The target was a cyclic nucleotide-binding domain-containing protein from Mesangiospermae.

Target sequence: MDEHLLYEICDRLKQVLYTKNSFVIGEGDPVDDILFIVRGKLLTTTKADLSDFMNYDYLKAGDFCGQELLTWALVPHSSSNRPISTRTVQALSEVVAFALTADDLKSIASNSQFRMNLISFAEDR

Starting binder sequence: EEEEEEEEAREIARRWKSKMVSFISSIASGGGDELVQLLSLILAIIFEFLAYFLYKFFANSDRSNFEIRDDNDRRRRRRRRRRRRRRRRRQ

The predicted pose of the binder on its target:
Amino acid sequence: MDEHLLYEICDRLKQVLYTKNSFVIGEGDPVDDILFIVRGKLLTTTKADLSDFMNYDYLKAGDFCGQELLTWALVPHSSSNRPISTRTVQALSEVVAFALTADDLKSIASNSQFRMNLISFAEDR
Amino acid sequence: EEEEEEEEAREIARRWKSKMVSFISSIASGGGDELVQLLSLILAIIFEFLAYFLYKFFANSDRSNFEIRDDNDRRRRRRRRRRRRRRRRRQ
């Protein structure tokens, strides 16, 4: 039962490496991937619009970014455009992550076998 | 040493789960029961799989298969400026 869903995700997950100081995404850019951070450190920054303050946070192993894509992918009549990032994310070191692209998430969420597996999984629960 | 790598992998996966549950909880306050249930089930399955891949990654044999991303910031900055100019004119 879960084997078909696992194969689908396995074929679409990819390992990516960001070099030190490279940008993952900039504020105002469409979100391209959800990333699950395995190794390294990143800086996220968001401007506080009205006060010129900058809010920033760090990401490390065990964090993720681009999670906006999950809700976008599961709403089938939503905008065809990807969500727009409100944050800039920059690698502060070499970063290793696992990635799913926006298109892959949309394909997985639209798959009829995926929906059948989710219904079956929920009933077993 | 091997036990340390396995514990590191489990800690990473546990952290991913914990943070994603918090994200889903913030969405739940918006009242989308069916969406939250779908997200929770999808992510539970994805996280089992992420834990497996994380374990294989710490086996240290698969680094040559990474997709390298090293000049995104300069291309993203140039595209960002072009999009801001196009957005103003299209609006």

All structures and binding effects here were model predictions, and experiments might show otherwise.

The first candidate, p.Trp16Val with p.Ile46Leu, scored below the starting baseline. In the binder's first helix, Trp16 had lain against target Phe36, Ile37, Val38, Gly62, Asp63 and Phe98, hydrogen-bonding to the backbone there. Valine reached only Phe36 and Gly62, while binder Leu46 merely grazed target Ile9. Either loss could have contributed.

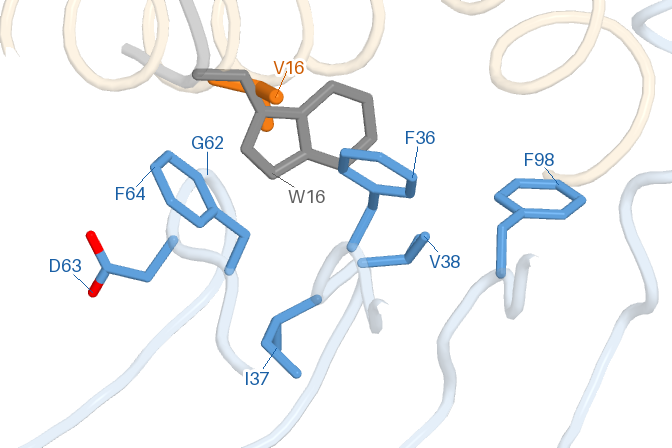
Position 16 with p.Trp16Val near target Phe36, Gly62 and Phe98, with the old side chain gray, the new one orange and target residues blue. These views use one predicted model apiece and draw its polar contacts as dashes; some don't hold up in repeat predictions, and the text doesn't count them.

Combining p.Trp16Thr, p.Leu41Ala and p.Arg81Tyr was predicted to be deleterious. Threonine hydrogen-bonded to target Gly62 and touched Phe36, but left most of the tryptophan's site empty. Binder Ala41 lost target Phe121, and Tyr81 found target Pro30. The small residue at 16 was a plausible cause.

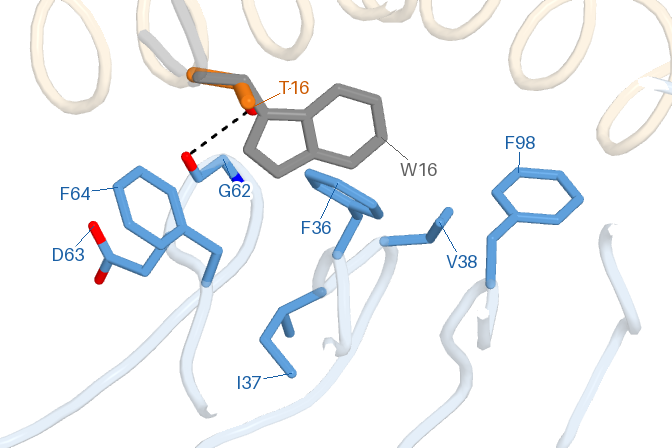
The p.Trp16Thr mutation beside target Phe36, Gly62 and Asp63.

The pair p.Ile42Leu and p.Arg81His scored far above the baseline and replaced it. In the binder's second helix, position 42 switched from target Phe114 to Leu70 and Leu74, while binder Leu41 picked up Phe114. Neither residue at 81 made steady contact, so leucine's differently branched shape probably suited this hydrophobic patch, although it was never tested alone.

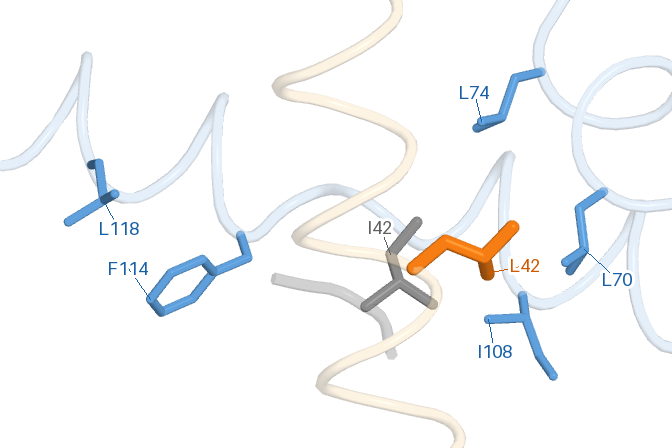
The p.Ile42Leu mutation among target Leu70, Leu74 and Phe114.

Together, p.Ile12Glu, p.Phe49Tyr and p.Leu50Phe were predicted to be strongly deleterious, and the binder could not be placed reliably. The original residues had made nonpolar contacts: Ile12 with target Ala61, Phe49 with target Leu6, Ile9 and Cys10, and Leu50 with target Leu13, Phe36 and Phe98. Added charge, polarity or bulk might each have interfered, but no new contacts could be read.

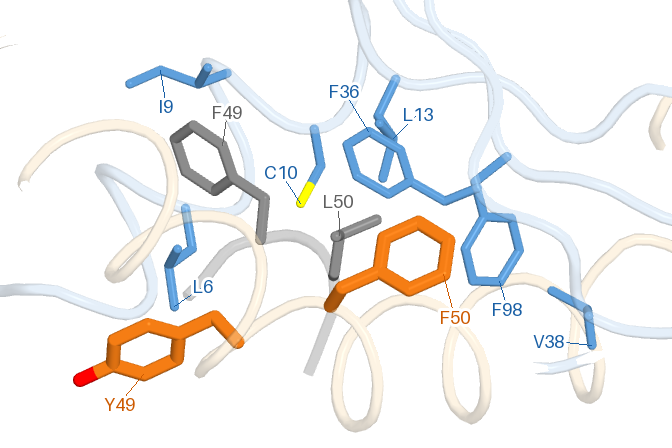
The p.Phe49Tyr and p.Leu50Phe mutations overlaid on the baseline pose, near target Ile9, Leu13 and Phe36.

A candidate carrying p.Trp16Leu and p.Phe66Trp scored below the baseline. Leucine retained target Phe36 and Gly62 but lost Ile37, Val38, Asp63 and Phe98. Binder Trp66 preserved its loop's contacts and added a hydrogen bond to target Gln15. Position 16 therefore seemed to need more than hydrophobicity, probably the broad indole ring and its hydrogen-bond donor.

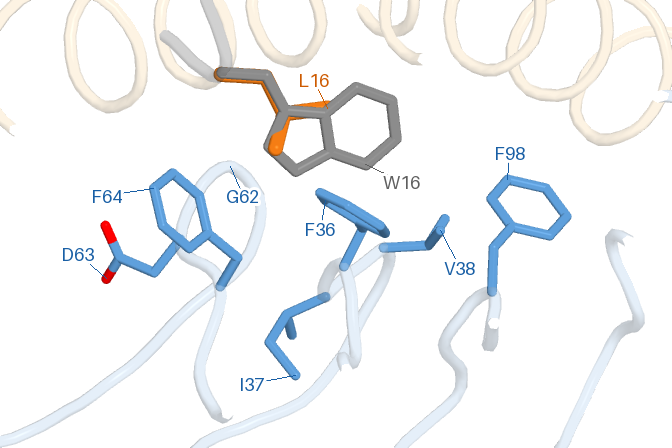
The p.Trp16Leu mutation facing target Phe36, Val38 and Phe98.

Introducing p.Lys19Arg and p.Phe53Lys was predicted to be neutral, leaving the baseline unchanged. Arginine maintained the salt bridge to target Asp63. Binder Lys53 lost target Cys10 but still lay against Leu13 and Phe98, and hydrogen-bonded to the Leu13 backbone. Its long aliphatic stem may have partly substituted for the ring.

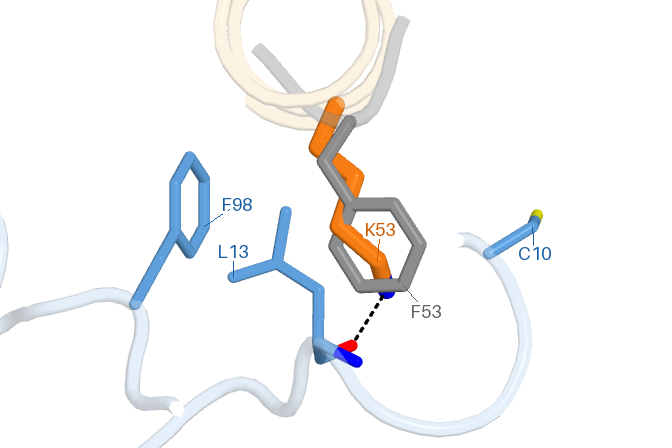
The p.Phe53Lys mutation beside target Cys10, Leu13 and Phe98.

With p.Leu35Met, p.Phe49Leu and p.Ile68Val, the design scored level with the baseline, which stayed. Binder Met35 added target Thr71 to its Leu74 contact, Leu49 held target Ile9 and Cys10 without Leu6, and Val68 still met target Leu17. These sites apparently tolerated hydrophobic exchanges.

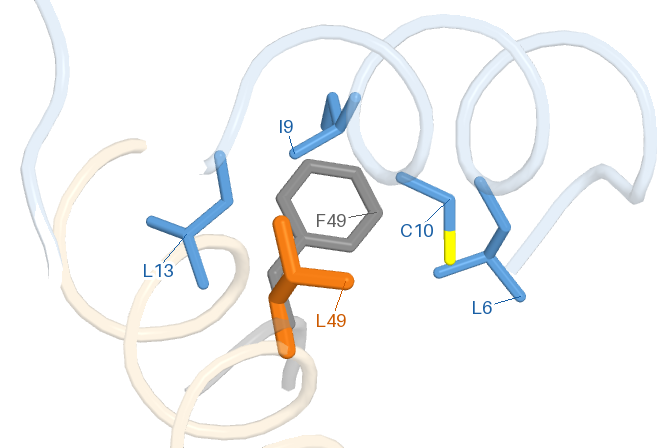
The p.Phe49Leu mutation near target Leu6, Ile9 and Cys10.

The set p.Phe23Leu, p.Phe53His and p.Phe58Trp was predicted to be deleterious. Binder Leu23 traded target Leu70 for Phe64, and binder Ile27 lost target Thr71. His53 retained its predecessor's partners and added a hydrogen bond to the target Cys10 backbone, while position 58 still only brushed target Arg39. The contacts pointed tentatively to the smaller residue at 23.

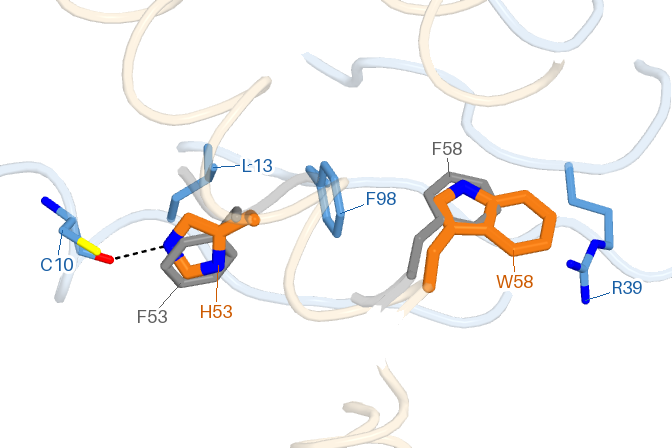
The p.Phe53His and p.Phe58Trp mutations with target Cys10, Leu13, Arg39 and Phe98.

Pairing p.Leu39Glu with p.Leu54Met scored far below the baseline. The pose shifted, and binder Glu39 abandoned target Leu70 and Leu74 for a salt bridge with Arg115. Binder Leu35 and Leu42 also lost Leu74, while Met54 exchanged target Val38 for Leu13 and Phe36. A charge in the hydrophobic cluster probably cost more than its salt bridge returned.

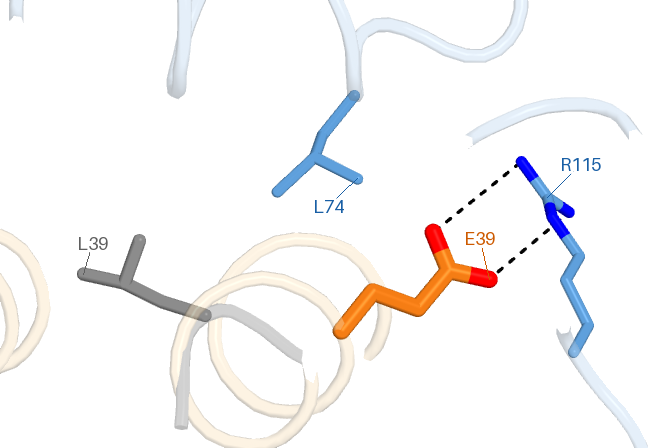
The p.Leu39Glu mutation near target Leu74 and Arg115, with the baseline binder overlaid on the new pose.

For p.Phe53Lys with p.Arg74Tyr, the prediction was neutral, and neither was kept. Binder Lys53 again lost target Cys10 and bonded to the Leu13 backbone. In a binder loop, Tyr74 settled against target Phe23 and Ile25, yet these extra contacts brought no net gain.

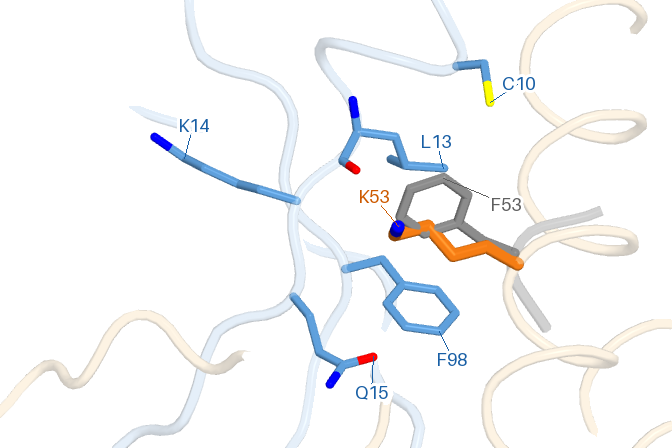
The p.Phe53Lys mutation with target Cys10, Leu13, Lys14 and Phe98.

The combination of p.Lys19Arg, p.Phe49Val and p.Ser64Gln was predicted to be beneficial and became the baseline. Binder Arg19 maintained the bridge to target Asp63, and Val49 covered target Leu6, Ile9 and Cys10 despite its smaller size. Gln64 formed a hydrogen bond to target Gln15, where serine had made no steady contact. Since Arg19 had appeared in a neutral candidate, the other mutations were likelier contributors, though neither was isolated.

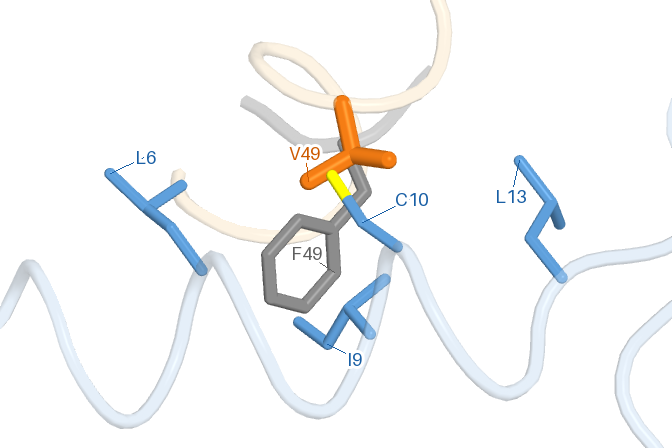
The p.Phe49Val mutation against target Leu6, Ile9 and Cys10.

Adding p.Leu39Trp and p.Phe58Tyr scored below this baseline. Binder Trp39 kept target Leu74 but exchanged Leu70 for Thr71, and binder Leu35 lost Leu74. Tyr58 remained marginal, although nearby Leu54 lost target Val38. The indole may have been too bulky for the cluster around position 39.

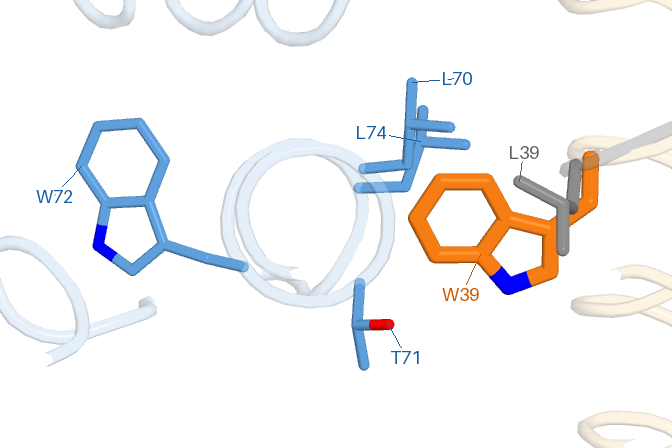
The p.Leu39Trp mutation beside target Leu70, Thr71 and Leu74.

A candidate with p.Glu34Met, p.Leu38Gln and p.Phe66Gln was predicted to be neutral and was set aside. Binder Met34 made no steady contact, while Gln38 kept target Leu74 and added Leu118. Gln66 lost target Gln15, Leu17 and Val96, and its neighbors also loosened from Gln15. Either that segment contributed little or gains along the second helix compensated.

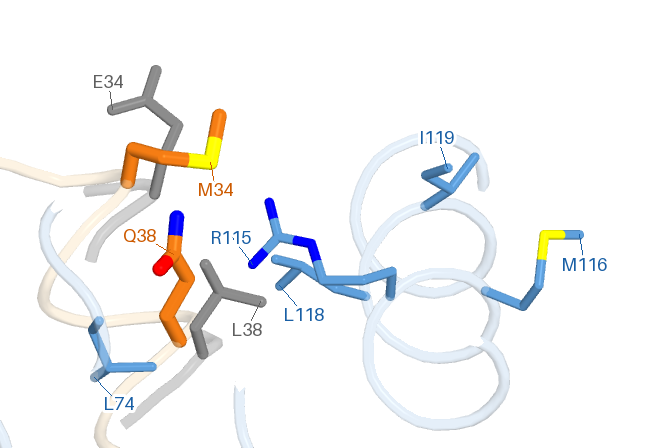
The p.Leu38Gln and p.Glu34Met mutations near target Leu74, Arg115 and Leu118.

The mutations p.Met20Tyr and p.Leu38Phe together scored below the baseline. Binder Tyr20 traded target Phe36 for Leu70. Phe38 reached target Ala109 and Phe114, but binder Leu39 and Leu42 both lost target Leu74. The larger rings may have displaced useful neighboring contacts.

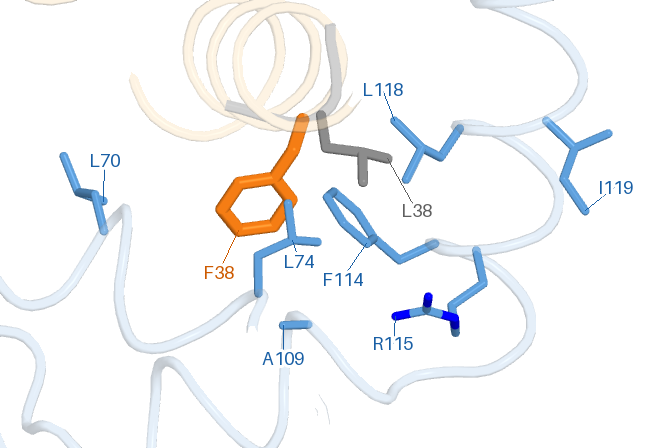
The p.Leu38Phe mutation among target Leu74, Ala109 and Phe114.

Combining p.Glu8Arg and p.Glu67Arg was neutral in the prediction, so the baseline remained. Binder position 8 was peripheral with either charge. In the binder's short strand, Arg67 lost contact with target Lys14 and backbone pairing with Gln15 and Leu17. Repulsion from Lys14 might have explained the separation, but the contacts did not explain why it cost so little.

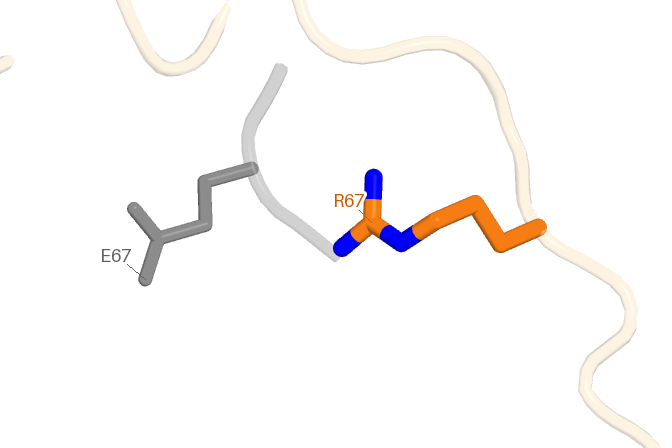
The p.Glu67Arg mutation, with the baseline binder overlaid on the new pose and no target residue near enough to draw.

The candidate bearing p.Leu39Val, p.Leu41Ala and p.Asp71Asn scored above the baseline and was adopted. Binder Val39 added target Thr71 to Leu70 and Leu74. Ala41 met target Leu118, Phe121 and Ala122, where leucine no longer made steady contact, while Asn71 lost a hydrogen bond to target Phe23. Smaller side chains may have let the second helix sit closer. Ala41 had also appeared in a deleterious candidate, but there Trp16 was missing.

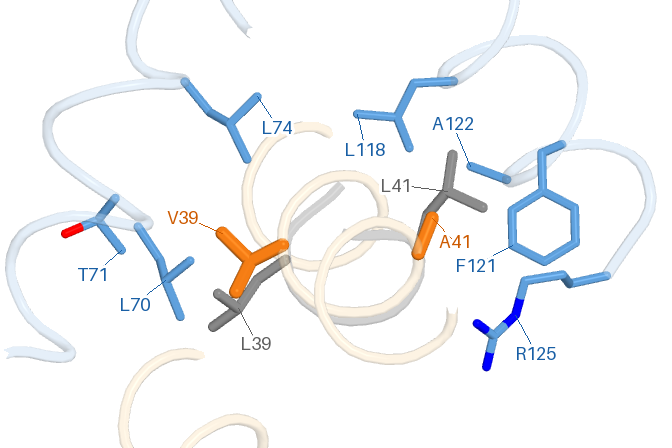
The p.Leu41Ala and p.Leu39Val mutations with target Leu70, Thr71, Leu74, Leu118 and Phe121.

This was the best design overall, scoring far above the start with a confidently predicted interface. It carried p.Lys19Arg, p.Leu39Val, p.Leu41Ala, p.Ile42Leu, p.Phe49Val, p.Ser64Gln, p.Asp71Asn and p.Arg81His.

Final binder sequence: EEEEEEEEAREIARRWKSRMVSFISSIASGGGDELVQLVSALLAIIFEVLAYFLYKFFANSDRQNFEIRDNNDRRRRRRRHRRRRRRRRRQ

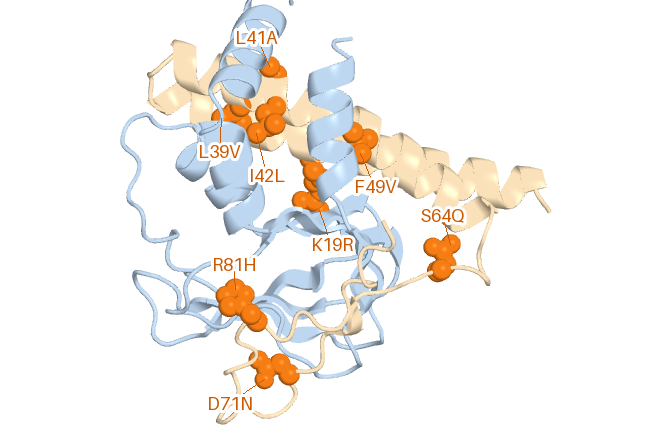
The final complex, with the target pale blue, the binder pale orange and side chains differing from the start as orange spheres.

The predictions favored a largely hydrophobic interface carried by the binder's two helices. The first helix did best with tryptophan at 16 over target Phe36 and Phe98, lysine or arginine at 19 opposite target Asp63, and Met20 and Phe23 retained. The second favored valine at 39 and leucine at 42 against target Leu70 and Leu74, alanine at 41 beside target Leu118, and valine at 49 near target Ile9, with Leu50 and Leu54 retained against target Phe98. Binder position 53 tolerated lysine, and the loop and strand near target Gln15 were forgiving, with Gln64 possibly helping.

The predictions argued against smaller residues at binder position 16, glutamate or tryptophan at 39, and perhaps aromatic rings at 20, 38 and 50. Because mutations always came in groups, each of these preferences remained an inference.